# Side-chain swaps in a minibinder against a Tc1-like transposase DDE domain-containing protein

The target is a Tc1-like transposase DDE domain-containing protein from Endopterygota.

Target sequence: MLEILILASIVFTDESTVTQDGIINLHNDHHWAEDNPHDIVQSKHQQQLSINMWAGIIGDNLIGPFVLPARLTGELYCNFLRENLNELLEEVPLNTIQWMWFMHDGTPAHFIRAARNFLNERFDNRWIGREGPTAWPARSPDLNPLDFYLWNHLKTIVYARPIENAEDLLQRVEQASQTIRQTAGIFQRIRDSIQRCYKACIEAQGGHFEHFL

Starting binder sequence: MTKEEKKEALEKILEAMEAILVRIEEIKKEVEKISDSKNKKIIEKLREEIHALMAEYFKLLAEYSKLNAQ

Co-folded model of the target and the binder:
Amino acid sequence: MLEILILASIVFTDESTVTQDGIINLHNDHHWAEDNPHDIVQSKHQQQLSINMWAGIIGDNLIGPFVLPARLTGELYCNFLRENLNELLEEVPLNTIQWMWFMHDGTPAHFIRAARNFLNERFDNRWIGREGPTAWPARSPDLNPLDFYLWNHLKTIVYARPIENAEDLLQRVEQASQTIRQTAGIFQRIRDSIQRCYKACIEAQGGHFEHFL
Amino acid sequence: MTKEEKKEALEKILEAMEAILVRIEEIKKEVEKISDSKNKKIIEKLREEIHALMAEYFKLLAEYSKLNAQ
């Protein structure tokens, strides 16, 4: 059982990309456009903008989003952690931050030795990640609430209307983030969802899970 | 291992995990009582205990998952 007390002590982190036109590109537009030509004209005005972001969730707090370089190398990730992470965490209550465990996935940029050394020092080995001091239980690093909840919710808000330009996209990301922070009970619902996902993951590994059998 | 032996082993793991959670809650309450008043060495020692307890909790949870899969 992955209890709420334990979940509230983990800062879950992840990166995601938002784009002006969503998932449509010119090659896929060609197939889609044969069915729906006027959509090409709308898509043409909105292509080519993307923003890469980092965010975290701990307790009842959404951390960031922070805009990252378009191509995140291990060195750039380590620089982000050293230069920006402490400021981003300043809004977290001290009573929460003093128990905190840092979690990130096994993406190659995260695996660089310099980033691992930083996390070992900054968190006194209190972090969860690829070849870190603590493995995620059931070795399922994809049980990340940003992946299964936050990014989809944020993108739904951001894409509610056509995006005009880079400044508009950034303003929408900020506004969506504030909407999420102000949504009653959202962080408790996220923790409940992690518990359900983790229980299902263990059952799938260990025995009868109705969907598998 | 027999079905009964597996069940008993799983139950012992859950009991150990529950004892850890109780201890963590006790420590968090203890730290709250003293955090405004003073002794940073005591608070730091209690933090170290919680961190060790959480690490053991994750270890036991992994053992549970592995044994349950057999």
């Amino acid at each position: 059982m992955l209890e709420i007390l334990i979940l509230a002590s983990i800062v879950f982190t992840d990166e995601s990309t938002v784009t002006q036109d969503g998932i449509i590109n010119l090659h896929n537009d060609h197939h889609w456009a044969e069915d729906n030509p006027h959509d090409i004209v709308q898509s043409k005005h909105q292509q080519q903008l993307s923003i890469n972001m980092w965010a975290g969730i701990i307790g009842d707090n959404l951390i960031g989003p922070f805009v990252l370089p378009a191509r995140l190398t291990g060195e750039l990730y380590c620089n982000f952690l050293r230069e920006n992470l402490n400021e981003l965490l300043e809004e977290v209550p001290l009573n929460t931050i003093q128990w905190m465990w840092f979690m990130h996935d096994g993406t190659p940029a995260h695996f660089i030795r310099a980033a691992r050394n930083f996390l070992n020092e900054r968190f006194d080995n209190r972090w969860i990640g690829r070849e870190g001091p603590t493995a995620w239980p059931a070795r399922s690093p994809d049980l990340n609430p940003l992946d299964f909840y936050l990014w989809n919710h944020l993108k739904t808000i951001v894409y509610a209307r056509p995006i005009e330009n880079a400044e508009d996209l950034l303003q929408r990301v900020e506004q969506a983030s504030q909407t999420i922070r102000q949504t009653a009970g959202i962080f408790q619902r996220i923790r409940d969802s992690i518990q359900r996902c983790y229980k299902a993951c263990i059952e799938a590994q260990g025995g009868h899970f109705e969907h598998f059998l | 291992m027999t079905k009964e032996e597996k069940k008993e082993a799983l139950e012992k793991i859950l009991e150990a995990m529950e004892a850890i959670l109780v201890r963590i809650e006790e420590i968090k309450k203890e730290v709250e009582k003293i955090s405004d008043s003073k002794n940073k060495k005591i608070i730091e020692k209690l933090r170290e205990e919680i961190h060790a307890l959480m690490a053991e909790y994750f270890k036991l949870l992994a053992e549970y998952s592995k044994l349950n899969a057999q």

All structures and outcomes here are computed rather than measured, so read every effect on binding as a prediction.

## H51M/L61M/N68Y

What happens when helix 2 of the starting binder takes two methionines and a tyrosine?

Result: The modelled interaction gets weaker. Originally, binder His51 rests against target Arg126, binder Leu61 meets target Met1, Leu2, Pro137 and Tyr198, and binder Asn68 grazes target Ile202 and Gly206. The candidate cannot be placed reliably on the target, so its contacts offer no explanation. The starting design remains the running best.

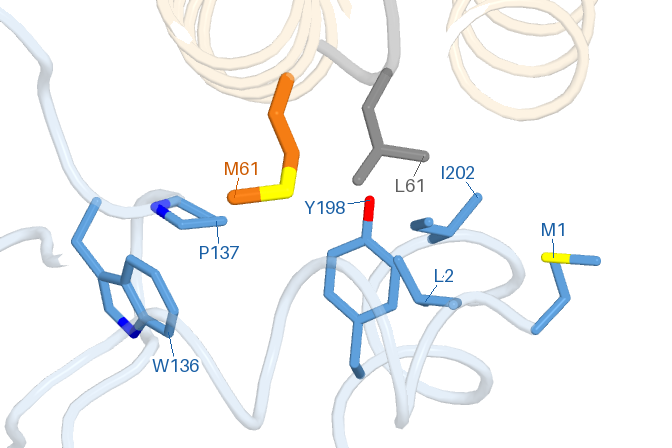
L61M near target Met1, Leu2, Pro137 and Tyr198, with the old side chain gray, the new one orange and target residues blue. Only one of the repeated predictions is pictured each time, with dashes for its possible hydrogen bonds; some don't hold up in repeat predictions, and the text doesn't count them.

## I50F

How does the binder fare with phenylalanine replacing isoleucine in helix 2?

Result: The modelled interaction gets much stronger, and this candidate becomes the running best. Binder Ile50 contacts target Trp99, whereas Phe50 reaches target Ser9 too. The pose shifts, bringing binder Ile27 and His51 against target Trp99 and letting His51 hydrogen-bond to target Trp101. A broad aromatic ring probably fits the tryptophan surface better than a branched chain does.

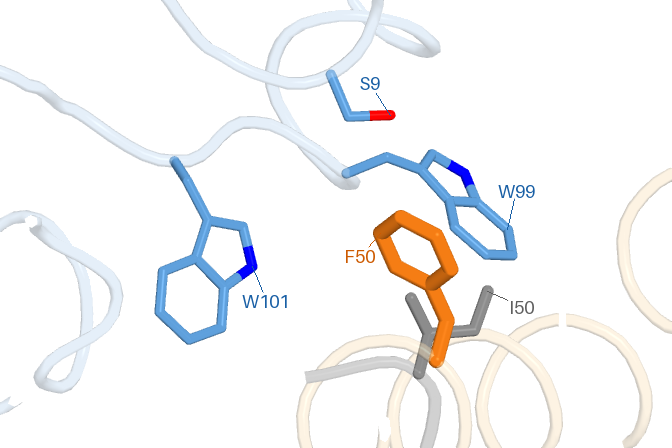
I50F beside target Ser9, Trp99 and Trp101.

## E18M/L46V/R47M

What follows when two charged binder residues become methionine and a leucine shortens to valine?

Result: The calculation disfavors this candidate. In helix 1, binder Glu18 skims target His211, while Met18 settles against target Phe212. In helix 2, Val46 loses the leucine's faint touch on target Trp99, and Met47 keeps the arginine's contacts with target Gln98 and Trp99. These changes do not explain the setback.

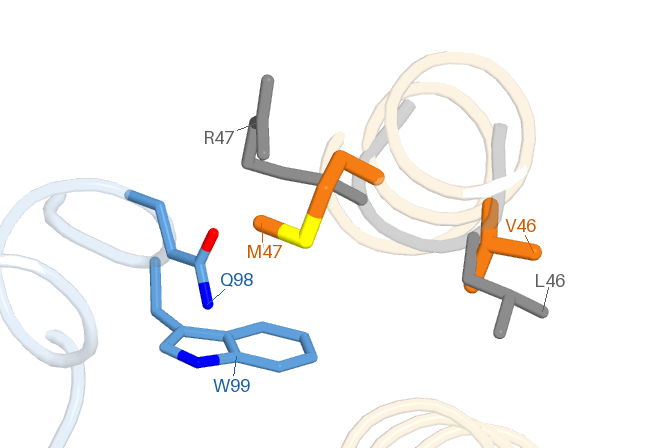
R47M and L46V near target Gln98 and Trp99.

## L21V/I43H

How does a smaller side chain in helix 1 combine with a histidine in helix 2?

Result: The pair is predicted to be tolerated, leaving the running best unchanged. Binder Leu21 touches target Leu2, Glu3 and Ile6, of which Val21 keeps only Glu3. Binder His43 sits more firmly on target Trp99 than isoleucine does. New hydrogen bonds, from binder Tyr57 to the target Glu3 backbone and from binder Ser65 to target Tyr198, may help offset the lost packing.

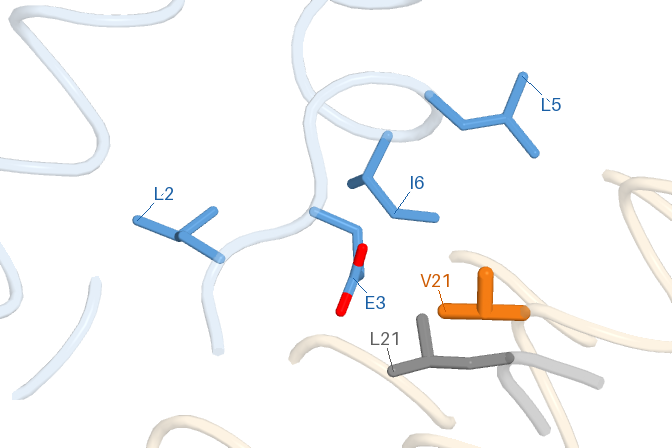
L21V beside target Leu2, Glu3, Leu5 and Ile6.

## I24E/E25N

What do glutamate and asparagine do at these adjacent helix 1 positions?

Result: Predicted binding stays about level, and neither swap is kept. Binder Ile24 contacts target Leu5 and Ile6, but Glu24 retains only Ile6. Binder Asn25 keeps its predecessor's contact with target Leu2 and adds Leu5. One binder position thus appears to cover for its neighbor.

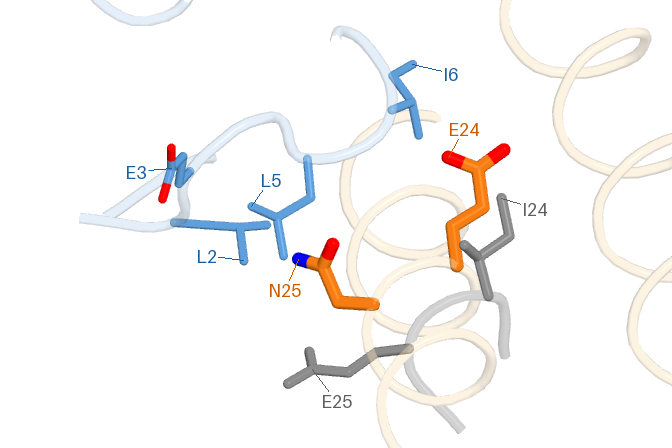
E25N and I24E near target Leu2, Glu3, Leu5 and Ile6.

## F58W/A69S

What is the effect of a larger ring in helix 2, together with serine near the binder's end?

Result: These swaps are predicted to be damaging. Binder Phe58 lies against target Ile6, Ile10, Ile128, Thr134 and Trp136. Trp58 keeps those partners and adds target Trp101, while binder His51 stops packing against that residue. Position 69 only brushes target Arg139 either way. The bigger ring may crowd its neighbor, though it is not tested alone.

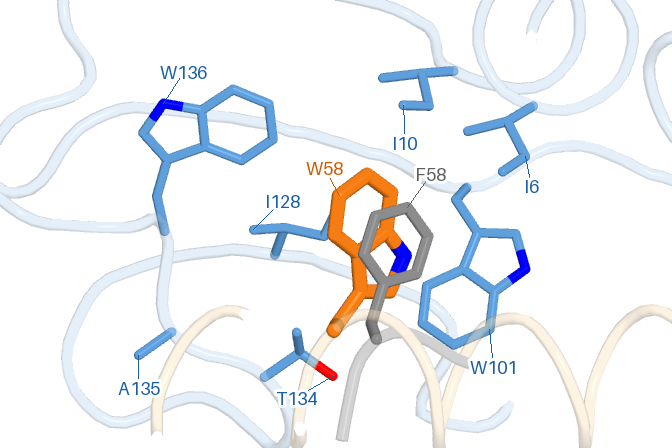
F58W among target Ile6, Ile10, Trp101, Ile128, Thr134 and Trp136.

## H51N

How does asparagine compare with histidine at this helix 2 position?

Result: The modelled interaction is essentially unchanged, so the running best stands. Binder His51 hydrogen-bonds to target Trp101 and the Gln98 backbone, and lies against target Trp99, Trp101 and Arg126. The smaller Asn51 preserves the Trp101 hydrogen bond and the Arg126 contact, which suggests that a compact amide does enough here.

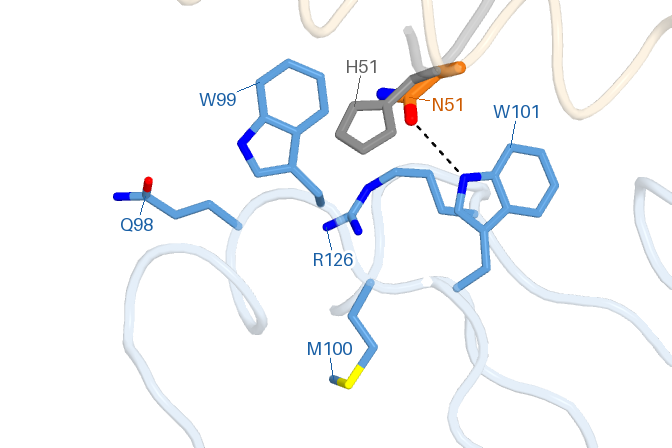
H51N near target Gln98, Trp99, Trp101 and Arg126.

## K28F/H51N/Y64N

What if that asparagine comes with a phenylalanine in helix 1 and another asparagine late in helix 2?

Result: The calculation favors this combination, making it the running best. Binder Lys28 contacts target Leu5, whereas Phe28 joins the nonpolar side chains around target Trp99. Binder Asn51 again hydrogen-bonds to target Trp101. Binder Tyr64 has no steady partner, while Asn64 lightly touches target Ile202 and Gln205, and binder Leu14 now meets Ile202. Because H51N alone is neutral, the gain probably involves one or both of the other swaps.

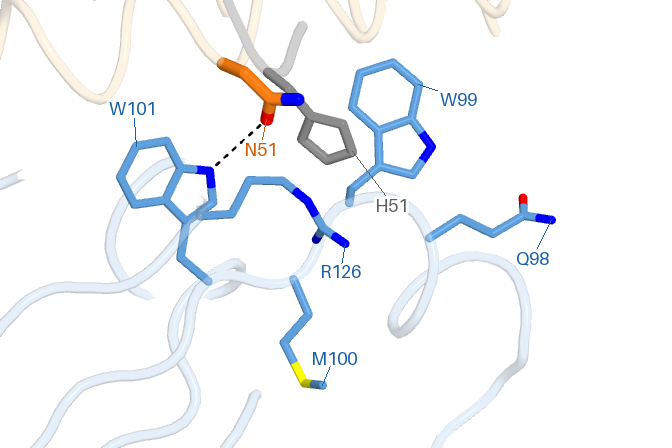
H51N beside target Trp99, Trp101 and Arg126.

## F50H/N68P

How does helix 2 respond to histidine at position 50 and proline near its end?

Result: The modelled interaction gets much weaker. Binder His50 stays on target Trp99 but loses the phenylalanine's contact with target Ser9, and the hydrogen bond from binder Asn51 to target Trp101 disappears. Binder Pro68 only grazes target Gln205, where Asn68 makes fuller contact. Both a smaller, more polar ring and proline's tendency to disrupt helices could contribute.

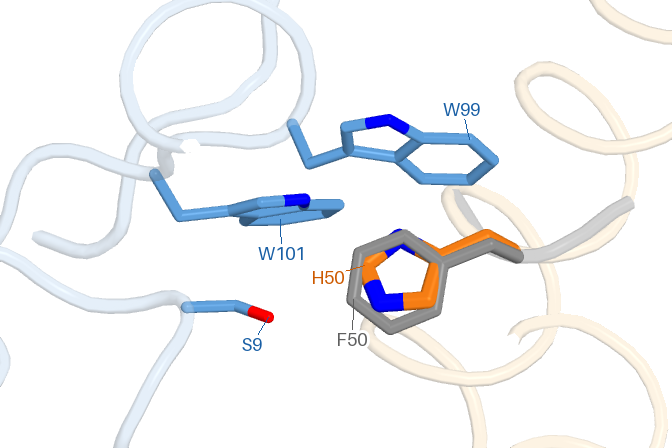
F50H near target Ser9, Trp99 and Trp101.

## E18S/I27L/F50E

What comes of glutamate at position 50, with serine and leucine in helix 1?

Result: This candidate is strongly disfavored by the calculation. Binder Glu50 still touches target Trp99 and forms a salt bridge with target Arg126, but gives up Ser9. Binder Leu27 lacks the isoleucine's contact with target Trp99, and binder Phe28 leaves that ring too. Position 18 has no steady partner before or after. The new charge pairing seems a poor substitute for nonpolar packing around the tryptophan.

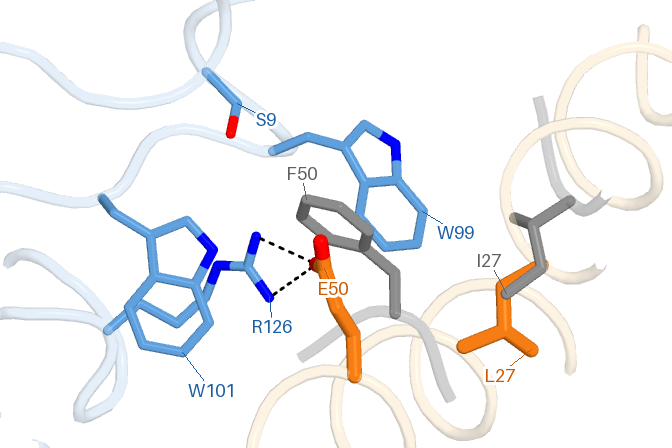
F50E and I27L with target Ser9, Trp99, Trp101 and Arg126.

## I27W/L46Y/A55V

What happens when three side chains across the two helices grow larger?

Result: The swaps are predicted to be severely damaging. Binder Trp27 keeps the isoleucine's contact with target Trp99, and Tyr46, like leucine, hardly reaches it. Binder Val55 presses on target Trp101, which alanine only skims. Meanwhile, binder Phe28 loses target Trp99 and binder Asn51 loses its hydrogen bond to Trp101. The added bulk may displace useful neighbors.

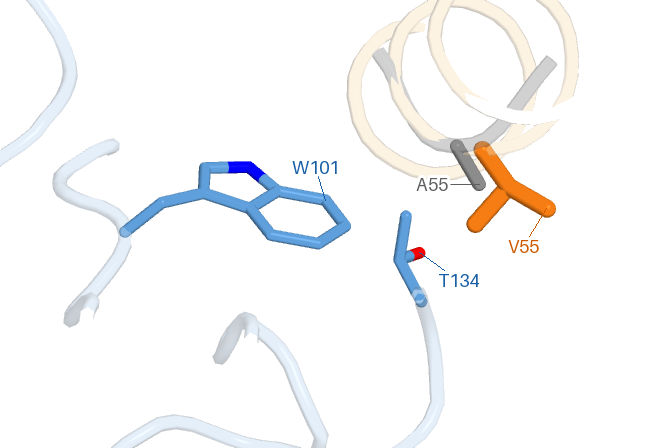
A55V beside target Trp101 and Thr134.

## V22M

Does a longer, more flexible side chain at this helix 1 position matter?

Result: Methionine is predicted to be tolerated, but brings no gain and is not kept. Binder Val22 just brushes target Leu2, and Met22 finds no lasting contact. The position appears to lie outside the working interface.

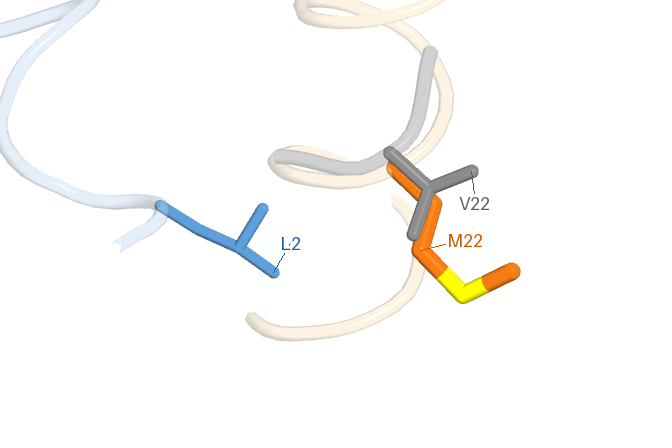
V22M near target Leu2.

## L14K/A62V

How does the binder fare with lysine in helix 1 and valine in helix 2?

Result: The pair is predicted to be advantageous and joins the running best. Binder Lys14 preserves the leucine's contact with target Ile202, plausibly through its hydrocarbon stem. Binder Ala62 meets target Pro137, while Val62 also reaches Ala135, perhaps filling spare room against that loop. Elsewhere, binder Arg47 regains target Gln98, while binder Ile24 and Phe58 lose target Leu5 and Ile6, respectively. Neither swap can be credited alone.

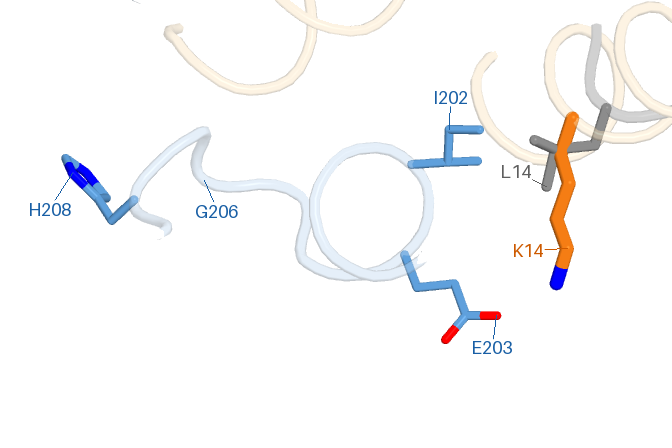
L14K near target Ile202, Glu203, Gly206 and His208.

## L61E

What does a negative charge do in place of this helix 2 leucine?

Result: The modelled interaction weakens. Binder Leu61 fits against target Pro137, Leu143 and Tyr198, whereas Glu61 retains only Pro137. Binder Met17 also loses target Ile202, and binder Val62 loses target Pro137. This largely nonpolar patch probably offers a carboxylate little in return for shedding its water.

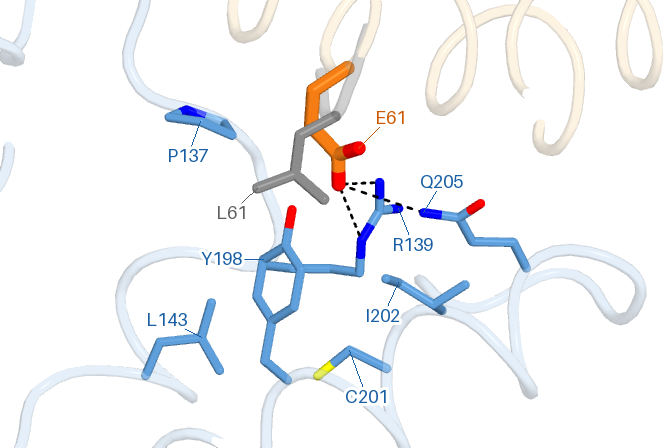
L61E among target Pro137, Leu143, Tyr198 and Ile202.

## E25A/N68Q

What follows from trimming a helix 1 glutamate and lengthening a helix 2 amide?

Result: The calculation finds little difference, and the running best is retained. Binder Ala25 only skims target Leu2 and Leu5, which Glu25 contacts more fully. Binder Gln68 trades the asparagine's contact with target Gln205 for target Ala204 and hydrogen bonds to the backbone of target Cys201 and Ile202. Gains and losses may cancel, or both may be small.

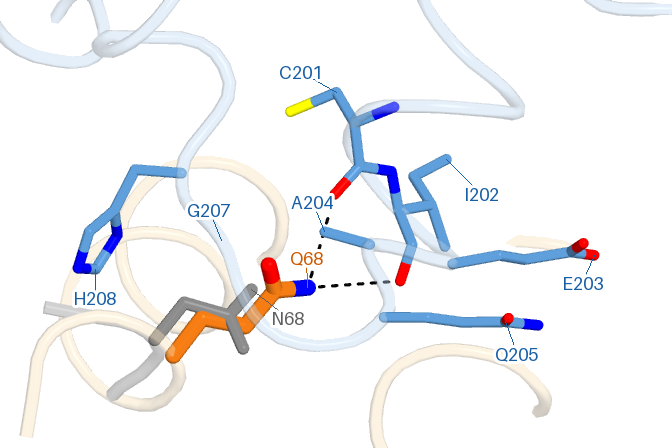
N68Q near target Cys201, Ile202, Ala204 and Gln205.

## L21A

What happens when this helix 1 side chain shrinks to a methyl group?

Result: Alanine is predicted to be tolerated, though it is not carried forward. Binder Leu21 touches target Leu2, Glu3 and Ile6, and Ala21 keeps just Leu2. Together with the earlier valine candidate, this suggests that the leucine's extra contacts contribute little.

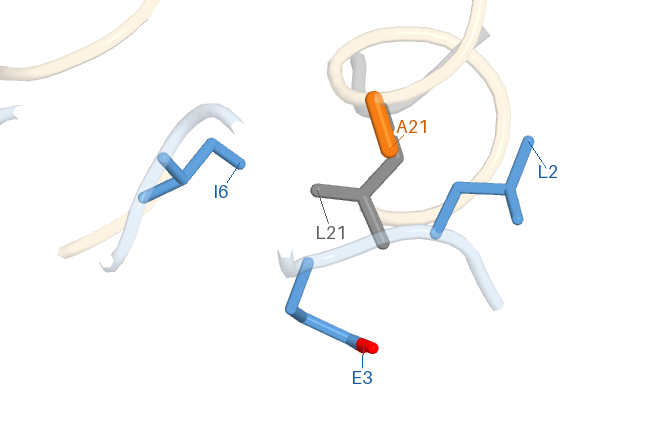
L21A beside target Leu2, Glu3 and Ile6.

## N64Y

How does the running best respond when position 64 returns to tyrosine?

Result: The reversal is disfavored by the calculation. Binder Asn64 lightly touches target Cys201 and Ile202. Tyr64 rests more fully on Ile202, but binder Met17 loses that same partner, so the ring may compete for space. This single swap supports a role for Y64N in the earlier combined gain.

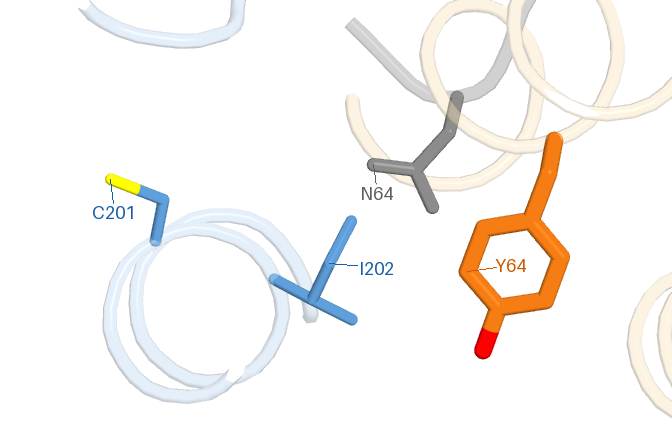
N64Y near target Cys201 and Ile202.

## I43P/F50I

What results from proline early in helix 2 and a return to isoleucine at position 50?

Result: The modelled interaction becomes far weaker. In the running best, binder Ile43 grazes target Trp99, and binder Phe50 contacts target Ser9 and Trp99. The candidate has no dependable bound arrangement, so its contacts are unknown. Losing the ring plausibly undoes the I50F gain, and proline may also distort the helix.

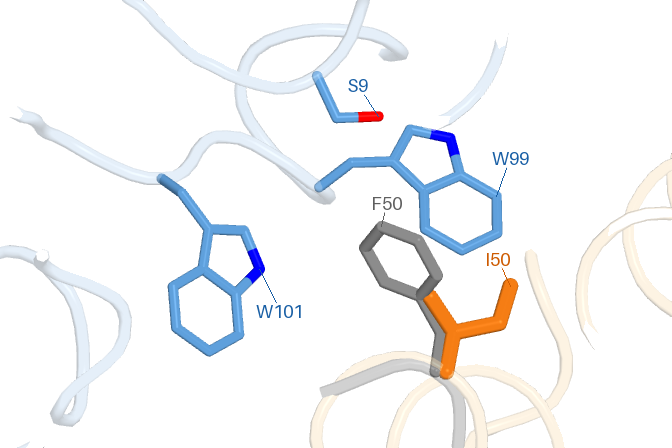
F50I beside target Ser9, Trp99 and Trp101.

## The final design

The best design overall carries L14K/K28F/I50F/H51N/A62V/Y64N. Its modelled interaction is far stronger than that of the starting binder, and its interface is predicted with confidence.

Final binder sequence: MTKEEKKEALEKIKEAMEAILVRIEEIFKEVEKISDSKNKKIIEKLREEFNALMAEYFKLLVENSKLNAQ

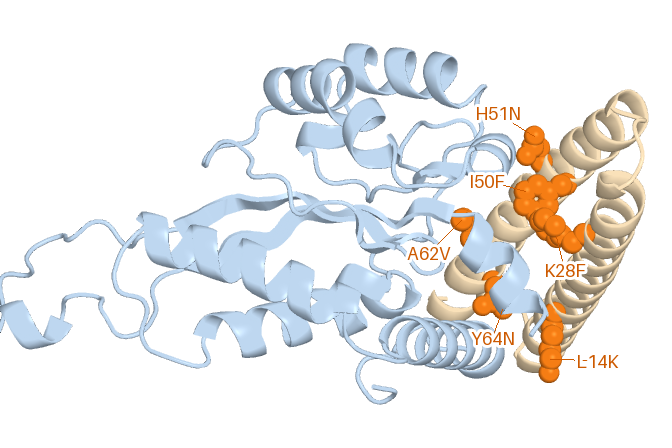
The whole final complex, with the target pale blue, the binder pale orange and side chains that differ from the start as orange spheres.

## What this target wants from a binder

The predictions most clearly favor phenylalanine at binder position 50, against target Ser9 and Trp99. Binder Ile27, Phe28, Val31 and Arg47 complete the packing around that tryptophan. At position 51, either histidine or asparagine supplies a hydrogen bond to target Trp101.

Further along helix 2, the favored design presents a largely nonpolar face. Binder Met54, Tyr57 and Phe58 together cover target Ile6, Ile10, Trp101, Ile128 and Trp136. Binder Leu61 meets target Pro137, Leu143 and Tyr198. Binder Val62 and Lys14 are favored as a pair, and asparagine is preferred to tyrosine at position 64, perhaps because it leaves target Ile202 available to binder Met17. Binder positions 21, 22, 24 and 25 tolerate the swaps tried.

The predictions argue against glutamate at position 61 and against giving up Phe50, even for a salt bridge. Extra bulk at positions 27, 46, 55 and 58 and prolines in helix 2 also merit caution, although that evidence comes only from combined swaps.